The site on this target, a DUF2288 domain-containing protein from Pseudomonadota, posed a problem of mixed chemistry. Small and aliphatic side chains on its strands and a loop lay beside helices bearing arginine, glutamate and histidine. A nanobody had to cover the nonpolar surface without stranding those polar groups away from water.

Target sequence: MADSPEQLRARLEAETGPISWSELERHFARGVVIHVARELDLVEVAARMVEDDKDTMTSWLDTGQVNPATDEQARDWQDRSARFRAVVAAPWVVVQEQ

Starting nanobody: QVQLVESGGGLVQAGGSLRLSCAASGSISSFYGVGWYRQAPGKQRELVAVIFSNGITEYADSVEGRSTISSDNAKNTVYLQLSSLKPEDTAVYYCNAENLSVAEGLGSEEYWGQGTQVTVSS

Predicted structure:
Amino acid sequence: MADSPEQLRARLEAETGPISWSELERHFARGVVIHVARELDLVEVAARMVEDDKDTMTSWLDTGQVNPATDEQARDWQDRSARFRAVVAAPWVVVQEQ
Amino acid sequence: QVQLVESGGGLVQAGGSLRLSCAASGSISSFYGVGWYRQAPGKQRELVAVIFSNGITEYADSVEGRSTISSDNAKNTVYLQLSSLKPEDTAVYYCNAENLSVAEGLGSEEYWGQGTQVTVSS
Repeated sequence: MADSPEQLRARLEAETGPISWSELERHFARGVVIHVARELDLVEVAARMVEDDKDTMTSWLDTGQVNPATDEQARDWQDRSARFRAVVAAPWVVVQEQ
Repeated sequence: QVQLVESGGGLVQAGGSLRLSCAASGSISSFYGVGWYRQAPGKQRELVAVIFSNGITEYADSVEGRSTISSDNAKNTVYLQLSSLKPEDTAVYYCNAENLSVAEGLGSEEYWGQGTQVTVSS
């Protein structure tokens, strides 16, 4: 029962929504938060993760456009009470600051 | 709500194998992850293995190389194959399912089975 690329993107978009730092914090503590730079499309990144597109993910990691959230980022987000768009691509919680 | 029923436990000699099953009353493909925990007498419950909805698996160090977690979504069942069993693996094994959604603020909703006893004799 594999989704087409169009169906997968639609499902991920429907599951995307707003999240505050206070709602995200415990998932950061678990090490599953993935940050996405503002110039990228959050849903597209999540789709590449679900489809296990290693080449694209490696490219984004190498440029820093996608990164596992760092302690420094988390401190900044907490200080500013940051808000995000988020989507779950298990096991990852994929976030983009608004 | 979703119910989880474990089976496959029992008494086995050291070096032996068991396959544990966790049958769900609803679809397991809709959960964030389904996994196995164990609790030995006088110890805290600890993770053994988890399979996420995308098929990625994680194992505790104590069972890595001796265990395999898998799912059969058509049967709504998750399996834990344990091999090279040691007396230290003696515990009650519990199935756990976790749901996680952005619409609900990323709050965890967890379901637990009643557990199945595994006893490894020397």

Residues are numbered sequentially along each chain, not by an antibody scheme. All structures and binding changes were computed, and none was confirmed by measurement.

At the start, the binder's Tyr32 in CDR1 lay against target Val88, Ala90 and Pro91. In CDR2, Phe52 and Ile56 met target Pro91, and Asn54 met Ala90. From CDR3, Leu100, Val102 and Leu106 covered the region around target Ile19 and His27. Each mutant was made from the best design so far and compared with it.

## Mutant 1: L100A

The L100A variant was dropped, with far weaker predicted binding. The binder's Leu100, in CDR3, had rested against target His27, and with alanine there the complex could not be modelled reliably. A methyl group was probably too short to cover the histidine ring.

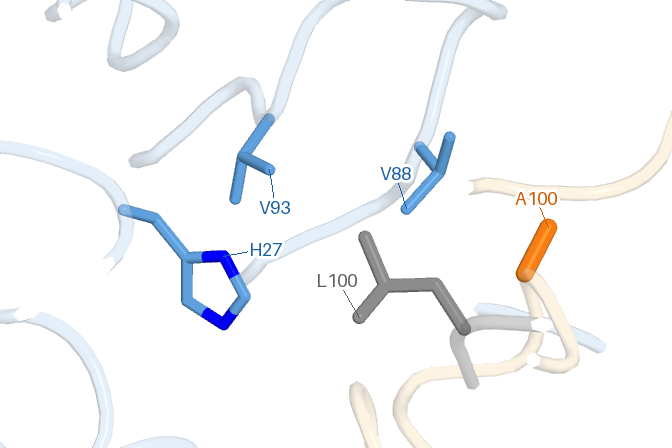
L100A near target His27, Val88 and Val93, with the old side chain gray, the new one orange and target residues blue. The close-ups each come from a single predicted structure, whose polar contacts are dashed; the description keeps to bonds found in a majority of the models.

## Mutant 2: V102S, G105L, S108V

When V102S, G105L and S108V were applied to CDR3, modelled binding weakened sharply. Binder Val102 had sat against target Gly17, Ile19, Ala86 and Val87, while Gly105 grazed Ile19 and Glu23, and Ser108 grazed Arg26. No dependable binding geometry emerged. Serine would be a poor match for valine's nonpolar surroundings, but the three mutations could not be judged separately.

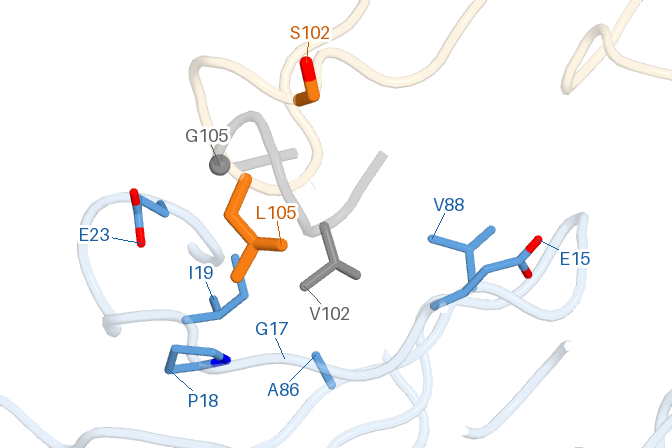
V102S and G105L laid onto the earlier design's pose, near target Gly17, Ile19, Glu23 and Ala86.

## Mutant 3: F52Y

With F52Y, predicted binding improved over the best design so far. In CDR2, Phe52 had contacted target Pro91, whereas Tyr52 reached both Pro91 and Ala90. Aromatic rings stack well against proline, and tyrosine kept the ring while apparently covering more of this target loop. The mutation was carried forward.

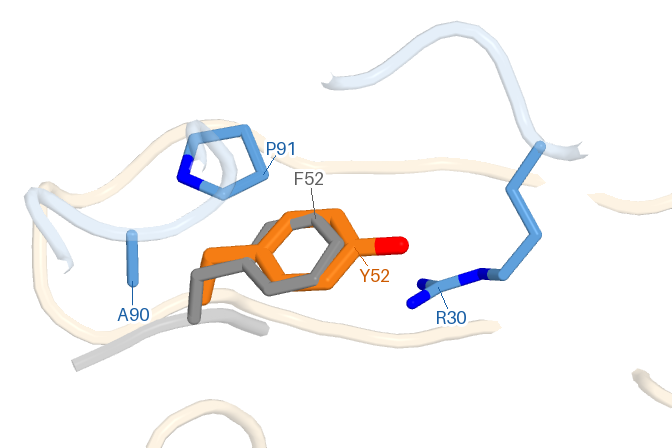
F52Y beside target Arg30, Ala90 and Pro91.

## Mutant 4: Y52S, L106K, S108Y

The mutant combining Y52S, L106K and S108Y looked like a large step backward in the predictions, and its placement on the target was uncertain. It removed the binder's ring from target Ala90 and Pro91 and added bulk near Arg26. It also put a charge where binder Leu106 had nestled against target Ile19, His27 and Val93. Any of these could have been costly.

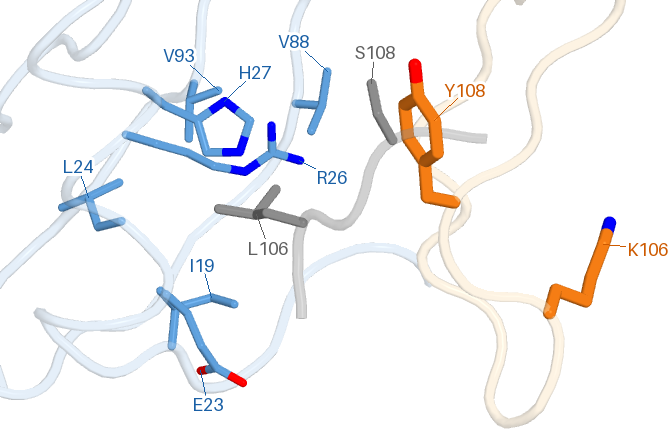
L106K and S108Y laid onto the earlier design's pose, near target Ile19, Arg26, His27 and Val93.

## Mutant 5: V102I

V102I seemed to hurt computed binding badly. Binder Ile102 kept valine's contacts with target Gly17, Ile19, Ala86 and Val87 and added Val88, while binder Leu106 gained target Leu24. These contacts did not explain the loss. Possibly the space suited valine so closely that an extra carbon strained the fit.

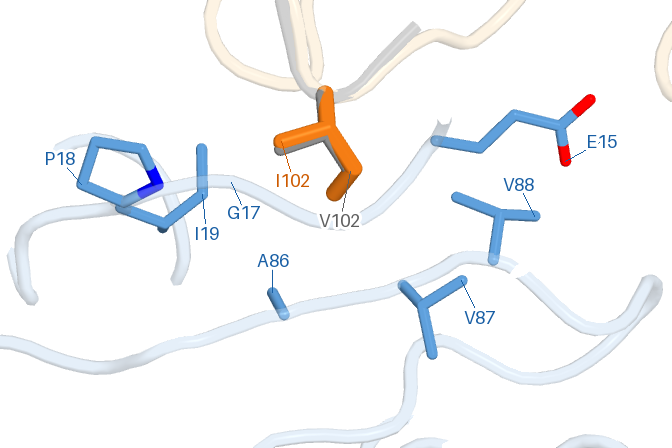
V102I among target Gly17, Ile19, Ala86, Val87 and Val88.

## Mutant 6: Y52T, L106V, S108F

The variant with Y52T, L106V and S108F was predicted to bind far worse and yielded no trustworthy complex. Threonine replaced the ring over target Pro91, valine shortened the side chain against Ile19, His27 and Val93, and phenylalanine added bulk near Arg26. Lost nonpolar coverage was a plausible cause, though no single mutation could be blamed.

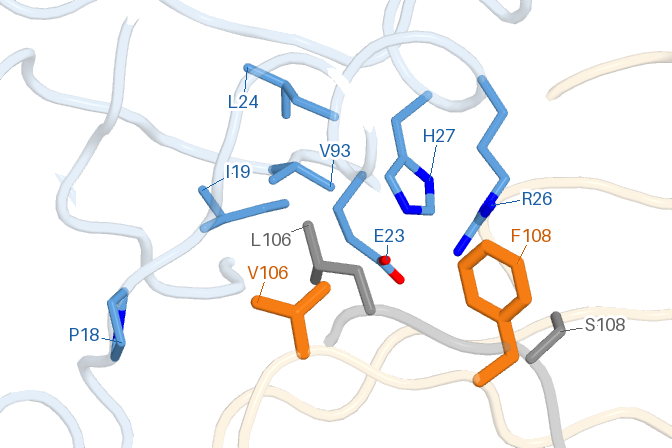
L106V and S108F near target Ile19, Arg26, His27 and Val93.

## Mutant 7: S108Y

When S108Y was applied alone, predicted binding fell steeply. Binder Ser108 had only brushed target Arg26, while Tyr108 lay against Arg26 and His27 and hydrogen-bonded to Arg30. Binder Leu100 gained target Val88, but Tyr32 lost a hydrogen bond it had been making to Arg30. The new ring may have competed for that arginine, though the exchange hardly explained so large a loss.

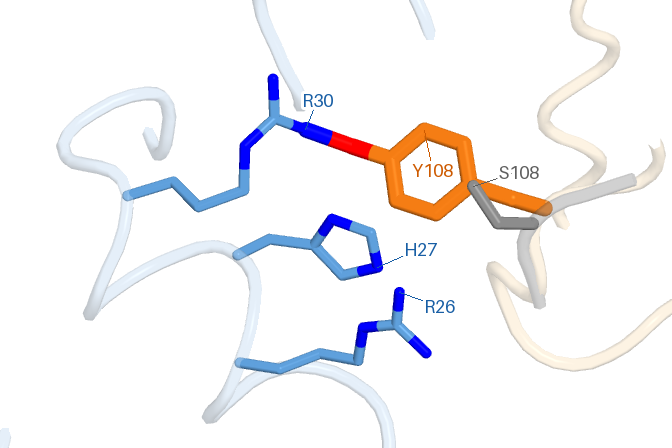
S108Y beside target Arg26, His27 and Arg30.

## Mutant 8: V102R

With V102R, computed binding deteriorated severely, and the nanobody could not be placed with any certainty. A long, charged side chain replaced the compact valine against target Gly17, Ile19, Ala86 and Val87. Together with the isoleucine result, this suggested that binder position 102 had little room to spare.

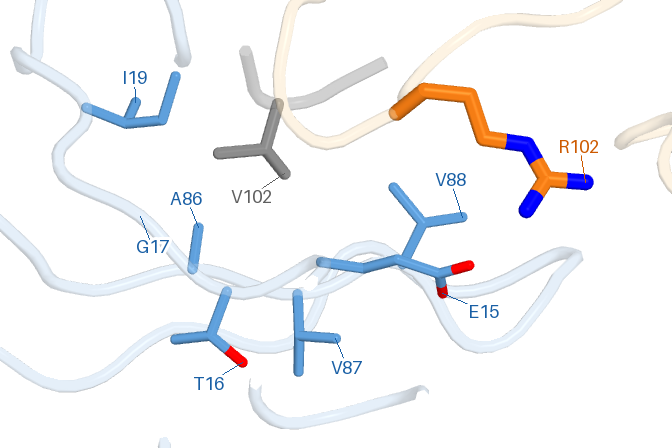
V102R laid onto the earlier design's pose, near target Gly17, Ile19, Ala86 and Val87.

## Mutant 9: Y32F, N54G, L106W

The Y32F, N54G and L106W mutant looked like a major setback in modelled binding, with no reliable complex. Binder Tyr32 had hydrogen-bonded to target Arg30 and the Pro91 backbone, and Asn54 to the Ala90 backbone. Neither replacement had a polar side chain for such bonds, and tryptophan might have crowded leucine's place by target Ile19. Their separate effects remained unknown.

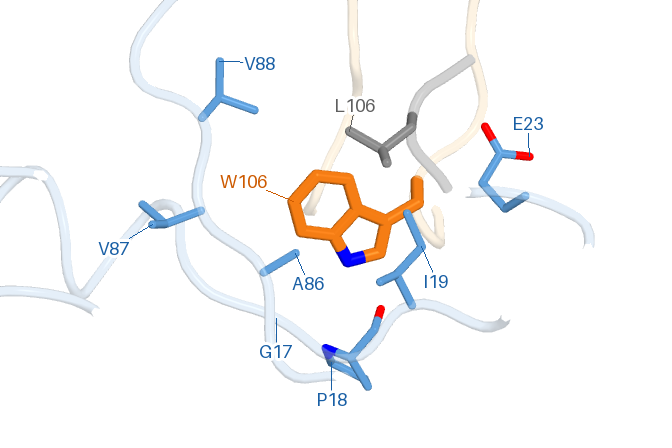
L106W near target Gly17, Ile19, Glu23 and Val88.

## Mutant 10: N54Y

N54Y was predicted to help binding and was carried forward. Binder Asn54 had touched target Ala90 and hydrogen-bonded to its backbone, whereas Tyr54 lay against Arg11, Val50 and Ala89. A ring can cover both aliphatic groups and the flat face of an arginine, which likely outweighed the lost bond.

Elsewhere, binder Glu98 gained a salt bridge to target Arg30, and Leu106 reached Leu24. Binder Tyr32 lost its hydrogen bond to Arg30, and the Leu106 backbone lost one to Arg26.

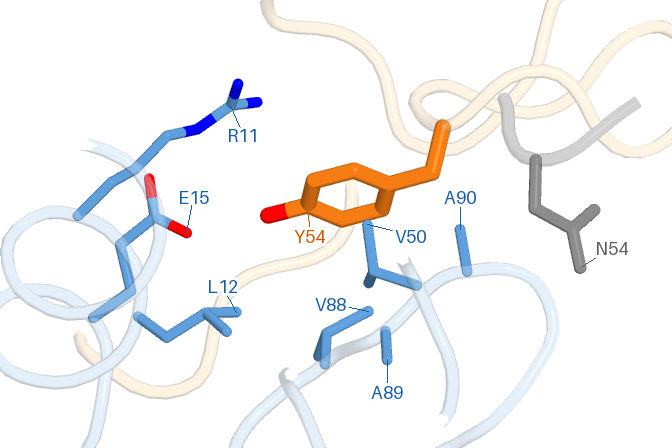
N54Y near target Arg11, Val50, Ala89 and Ala90.

## Mutant 11: S53V

The S53V variant brought no real gain or loss in predicted binding and was not kept. In CDR2, Ser53 had skimmed target Ala90, and Val53 skimmed both Ala90 and Arg11. The backbone of binder Ser29 gained a hydrogen bond to target Arg11. Position 53 seemed too peripheral for this swap to matter.

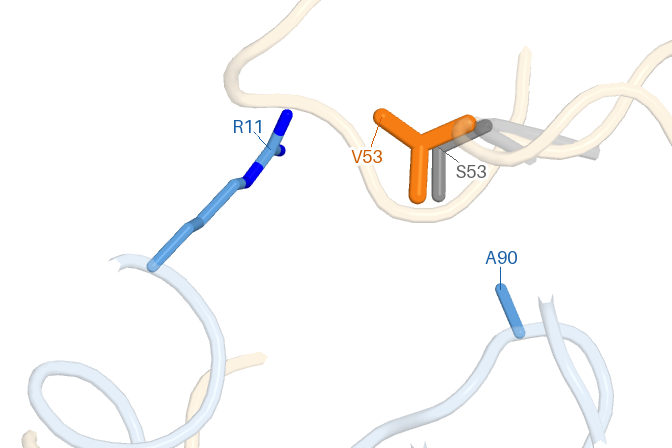
S53V beside target Arg11 and Ala90.

## Mutant 12: S29G, Y32A, S53N

When S29G, Y32A and S53N were applied, expected binding weakened greatly. Binder position 29 had no steady contact before or after. Ala32 merely grazed target Ala90, giving up tyrosine's coverage of Val88, Ala90 and Pro91 and its bond to the Pro91 backbone. Binder Asn53 gained a backbone hydrogen bond with target Arg11, and Leu100 reached Val88. The missing ring was the likeliest cause, but it was not tested alone.

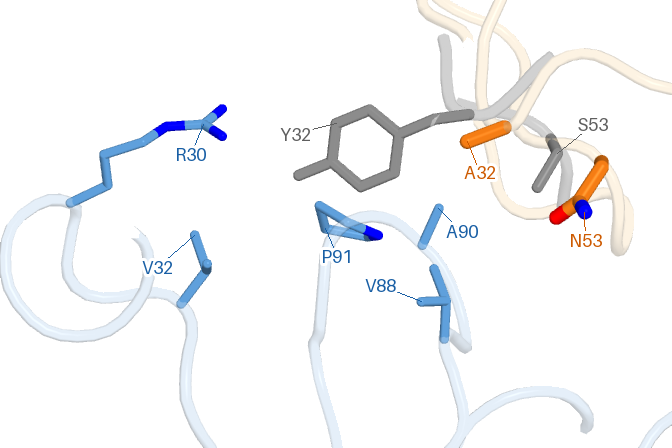
Y32A and S53N near target Arg30, Val88, Ala90 and Pro91.

## Mutant 13: Y52R

With Y52R, predicted binding fell far below that of the best design so far. Binder Arg52 kept target Ala90 but lost Pro91. Binder Ile56 also came away from Pro91, and the salt bridge from Glu98 to target Arg30 disappeared. A flexible, charged chain was apparently no substitute for a ring against proline.

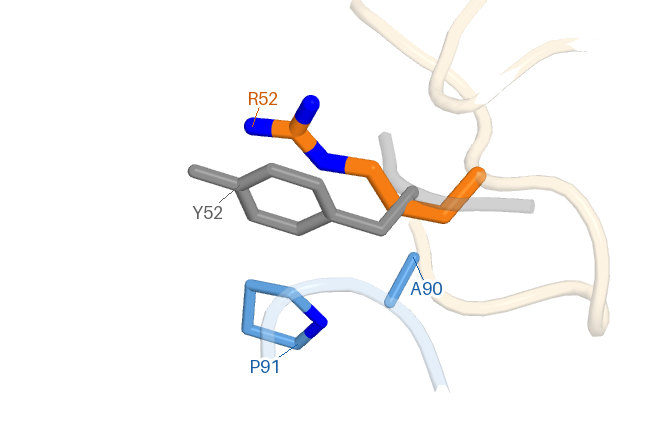
Y52R beside target Ala90 and Pro91.

## Mutant 14: L106I

The L106I mutant looked like a large step backward in computed binding. Binder Leu106 had contacted target Ile19, Leu24, His27 and Val93, with a backbone hydrogen bond to His27. Isoleucine left the binding geometry unresolved. It has the same volume but branches closer to the backbone, so shape seemed to matter here beyond hydrophobicity.

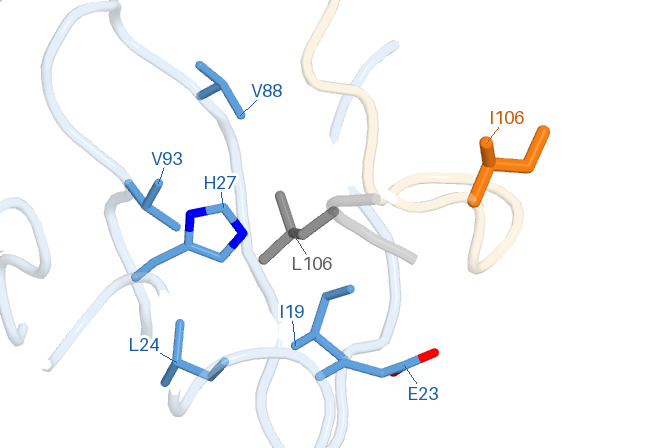
L106I laid onto the earlier design's pose, near target Ile19, Leu24, His27 and Val93.

## Mutant 15: S53V, N99L, G107Q

Together, S53V, N99L and G107Q seemed to help predicted binding, and all three were carried forward. Binder Val53 again skimmed target Arg11 and Ala90, while CDR3 positions 99 and 107 made no lasting contact before or after. The binder's Ser29 backbone bonded to target Arg11 and Tyr54 gained Ala90, but Glu98 lost its salt bridge.

S53V alone had been neutral despite the same Ser29 bond. The CDR3 mutations may have helped by shaping their loop, but the contacts did not settle this.

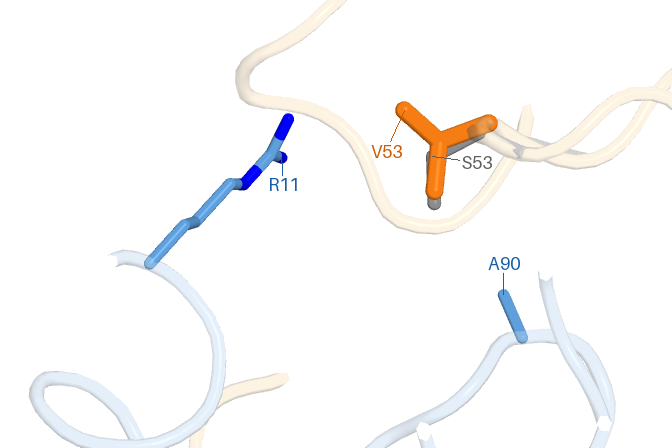
S53V near target Arg11 and Ala90.

## Mutant 16: E98Y

The E98Y variant was dropped, as it was predicted to bind much worse. Glutamate and tyrosine at this CDR3 position both made only glancing contact with target Arg30. Binder Tyr54 gained a hydrogen bond to target Glu15 but lost Ala90. These shifts explained little, though removing a negative charge near an arginine may have contributed.

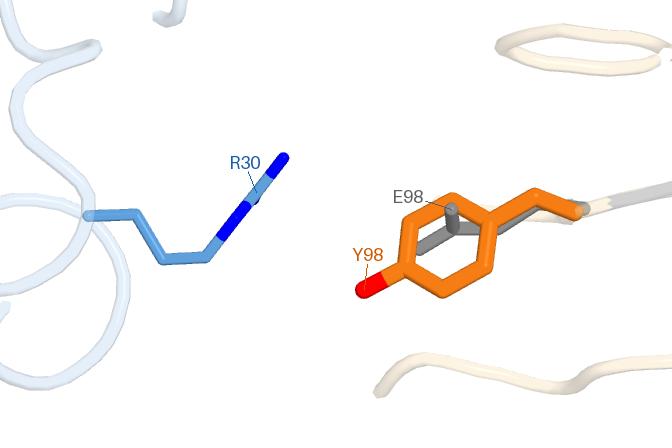
E98Y beside target Arg30.

## Mutant 17: Y54Q

When Y54Q was applied, modelled binding weakened markedly. Binder Tyr54 had spanned target Arg11, Val50, Ala89 and Ala90, of which Gln54 retained only Val50. The bond from the binder's Ser29 backbone to Arg11 also vanished. Glutamine had some reach but presumably lacked the broad face needed to cover this patch.

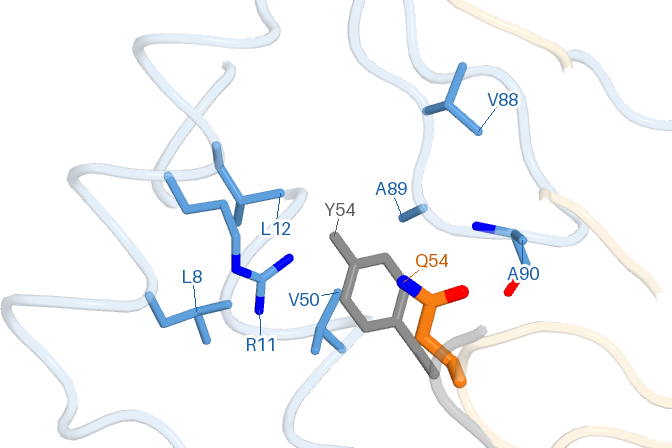
Y54Q near target Arg11, Val50, Ala89 and Ala90.

## Mutant 18: Y54N

With Y54N, which restored the starting residue, predicted binding deteriorated sharply. Binder Asn54 kept contact with target Ala90 and recovered the bond to its backbone, but left Arg11, Val50 and Ala89. Binder Ser29 again lost its bond to Arg11. This supported the inference that aromatic coverage was worth more here than the amide's hydrogen bond.

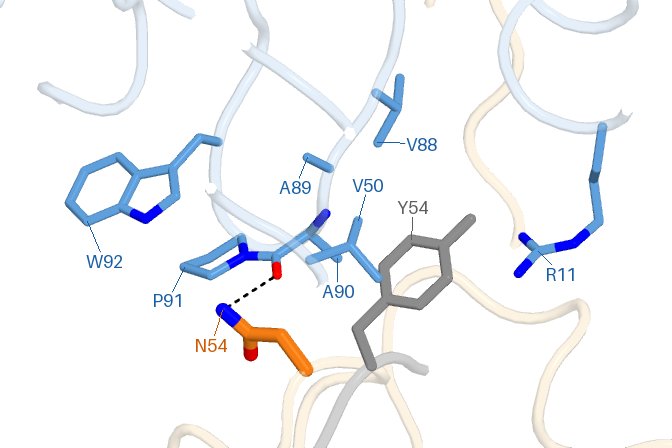
Y54N near target Arg11, Val50, Ala89 and Ala90.

## Mutant 19: Y52L

The Y52L mutant looked like a major loss in computed binding. Binder Leu52 held no steady contact where tyrosine had covered target Ala90 and Pro91. Binder Tyr32 lost target Val88 and its bond to the Pro91 backbone, and Ser29 lost its bond to Arg11. Hydrophobicity alone seemed insufficient, and the ring may also have helped seat CDR1.

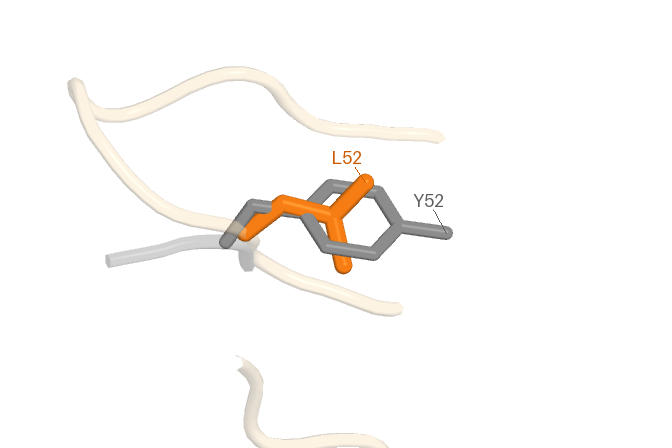
Y52L, with the old binder laid onto the new pose and no target residue close enough to be drawn.

## What the predictions favored

The best design overall was mutant 15, carrying F52Y, S53V, N54Y, N99L and G107Q. It was predicted to bind far better than the starting nanobody, and its interface was modelled with confidence.

Final nanobody: QVQLVESGGGLVQAGGSLRLSCAASGSISSFYGVGWYRQAPGKQRELVAVIYVYGITEYADSVEGRSTISSDNAKNTVYLQLSSLKPEDTAVYYCNAELLSVAEGLQSEEYWGQGTQVTVSS

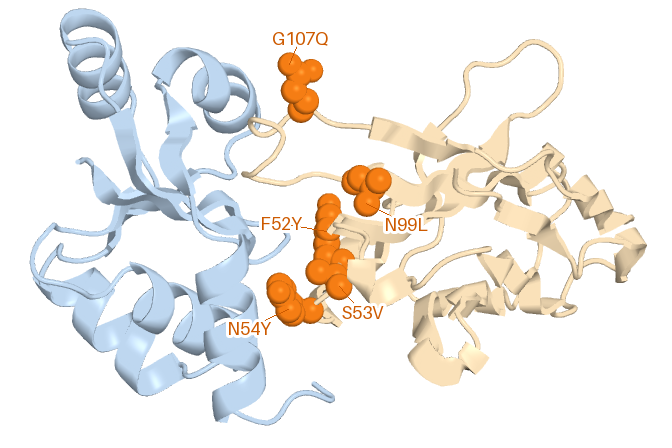
The whole final complex, with the target pale blue, the binder pale orange and side chains that differ from the start as orange spheres.

The predictions favored aromatic rings around the target's Ala90 and Pro91 loop. Binder Tyr52 covered both residues, with Ile56 also on Pro91, and Tyr54 extended the interface to target Arg11, Val50 and Ala89. Binder Tyr32 covered Val88, Ala90 and Pro91 and bonded to the Pro91 backbone, though it was never changed alone.

From CDR3, they favored aliphatic side chains of exact shape: Leu100 against target His27, Val102 against Gly17, Ile19, Ala86 and Val87, and Leu106 against Ile19, His27 and Val93. Hydrogen bonds from the binder's Ser29 and Leu106 backbones to target Arg11 and His27 completed the interface.

They disfavored arginine or leucine at binder position 52, amides at 54, alanine at 100, larger residues at 102, isoleucine at 106, and tyrosine at 98 or 108. Added contacts did not guarantee better predicted binding, so the models favored keeping the CDR3 contact residues intact and covering the nonpolar surface beside CDR2 with tyrosines.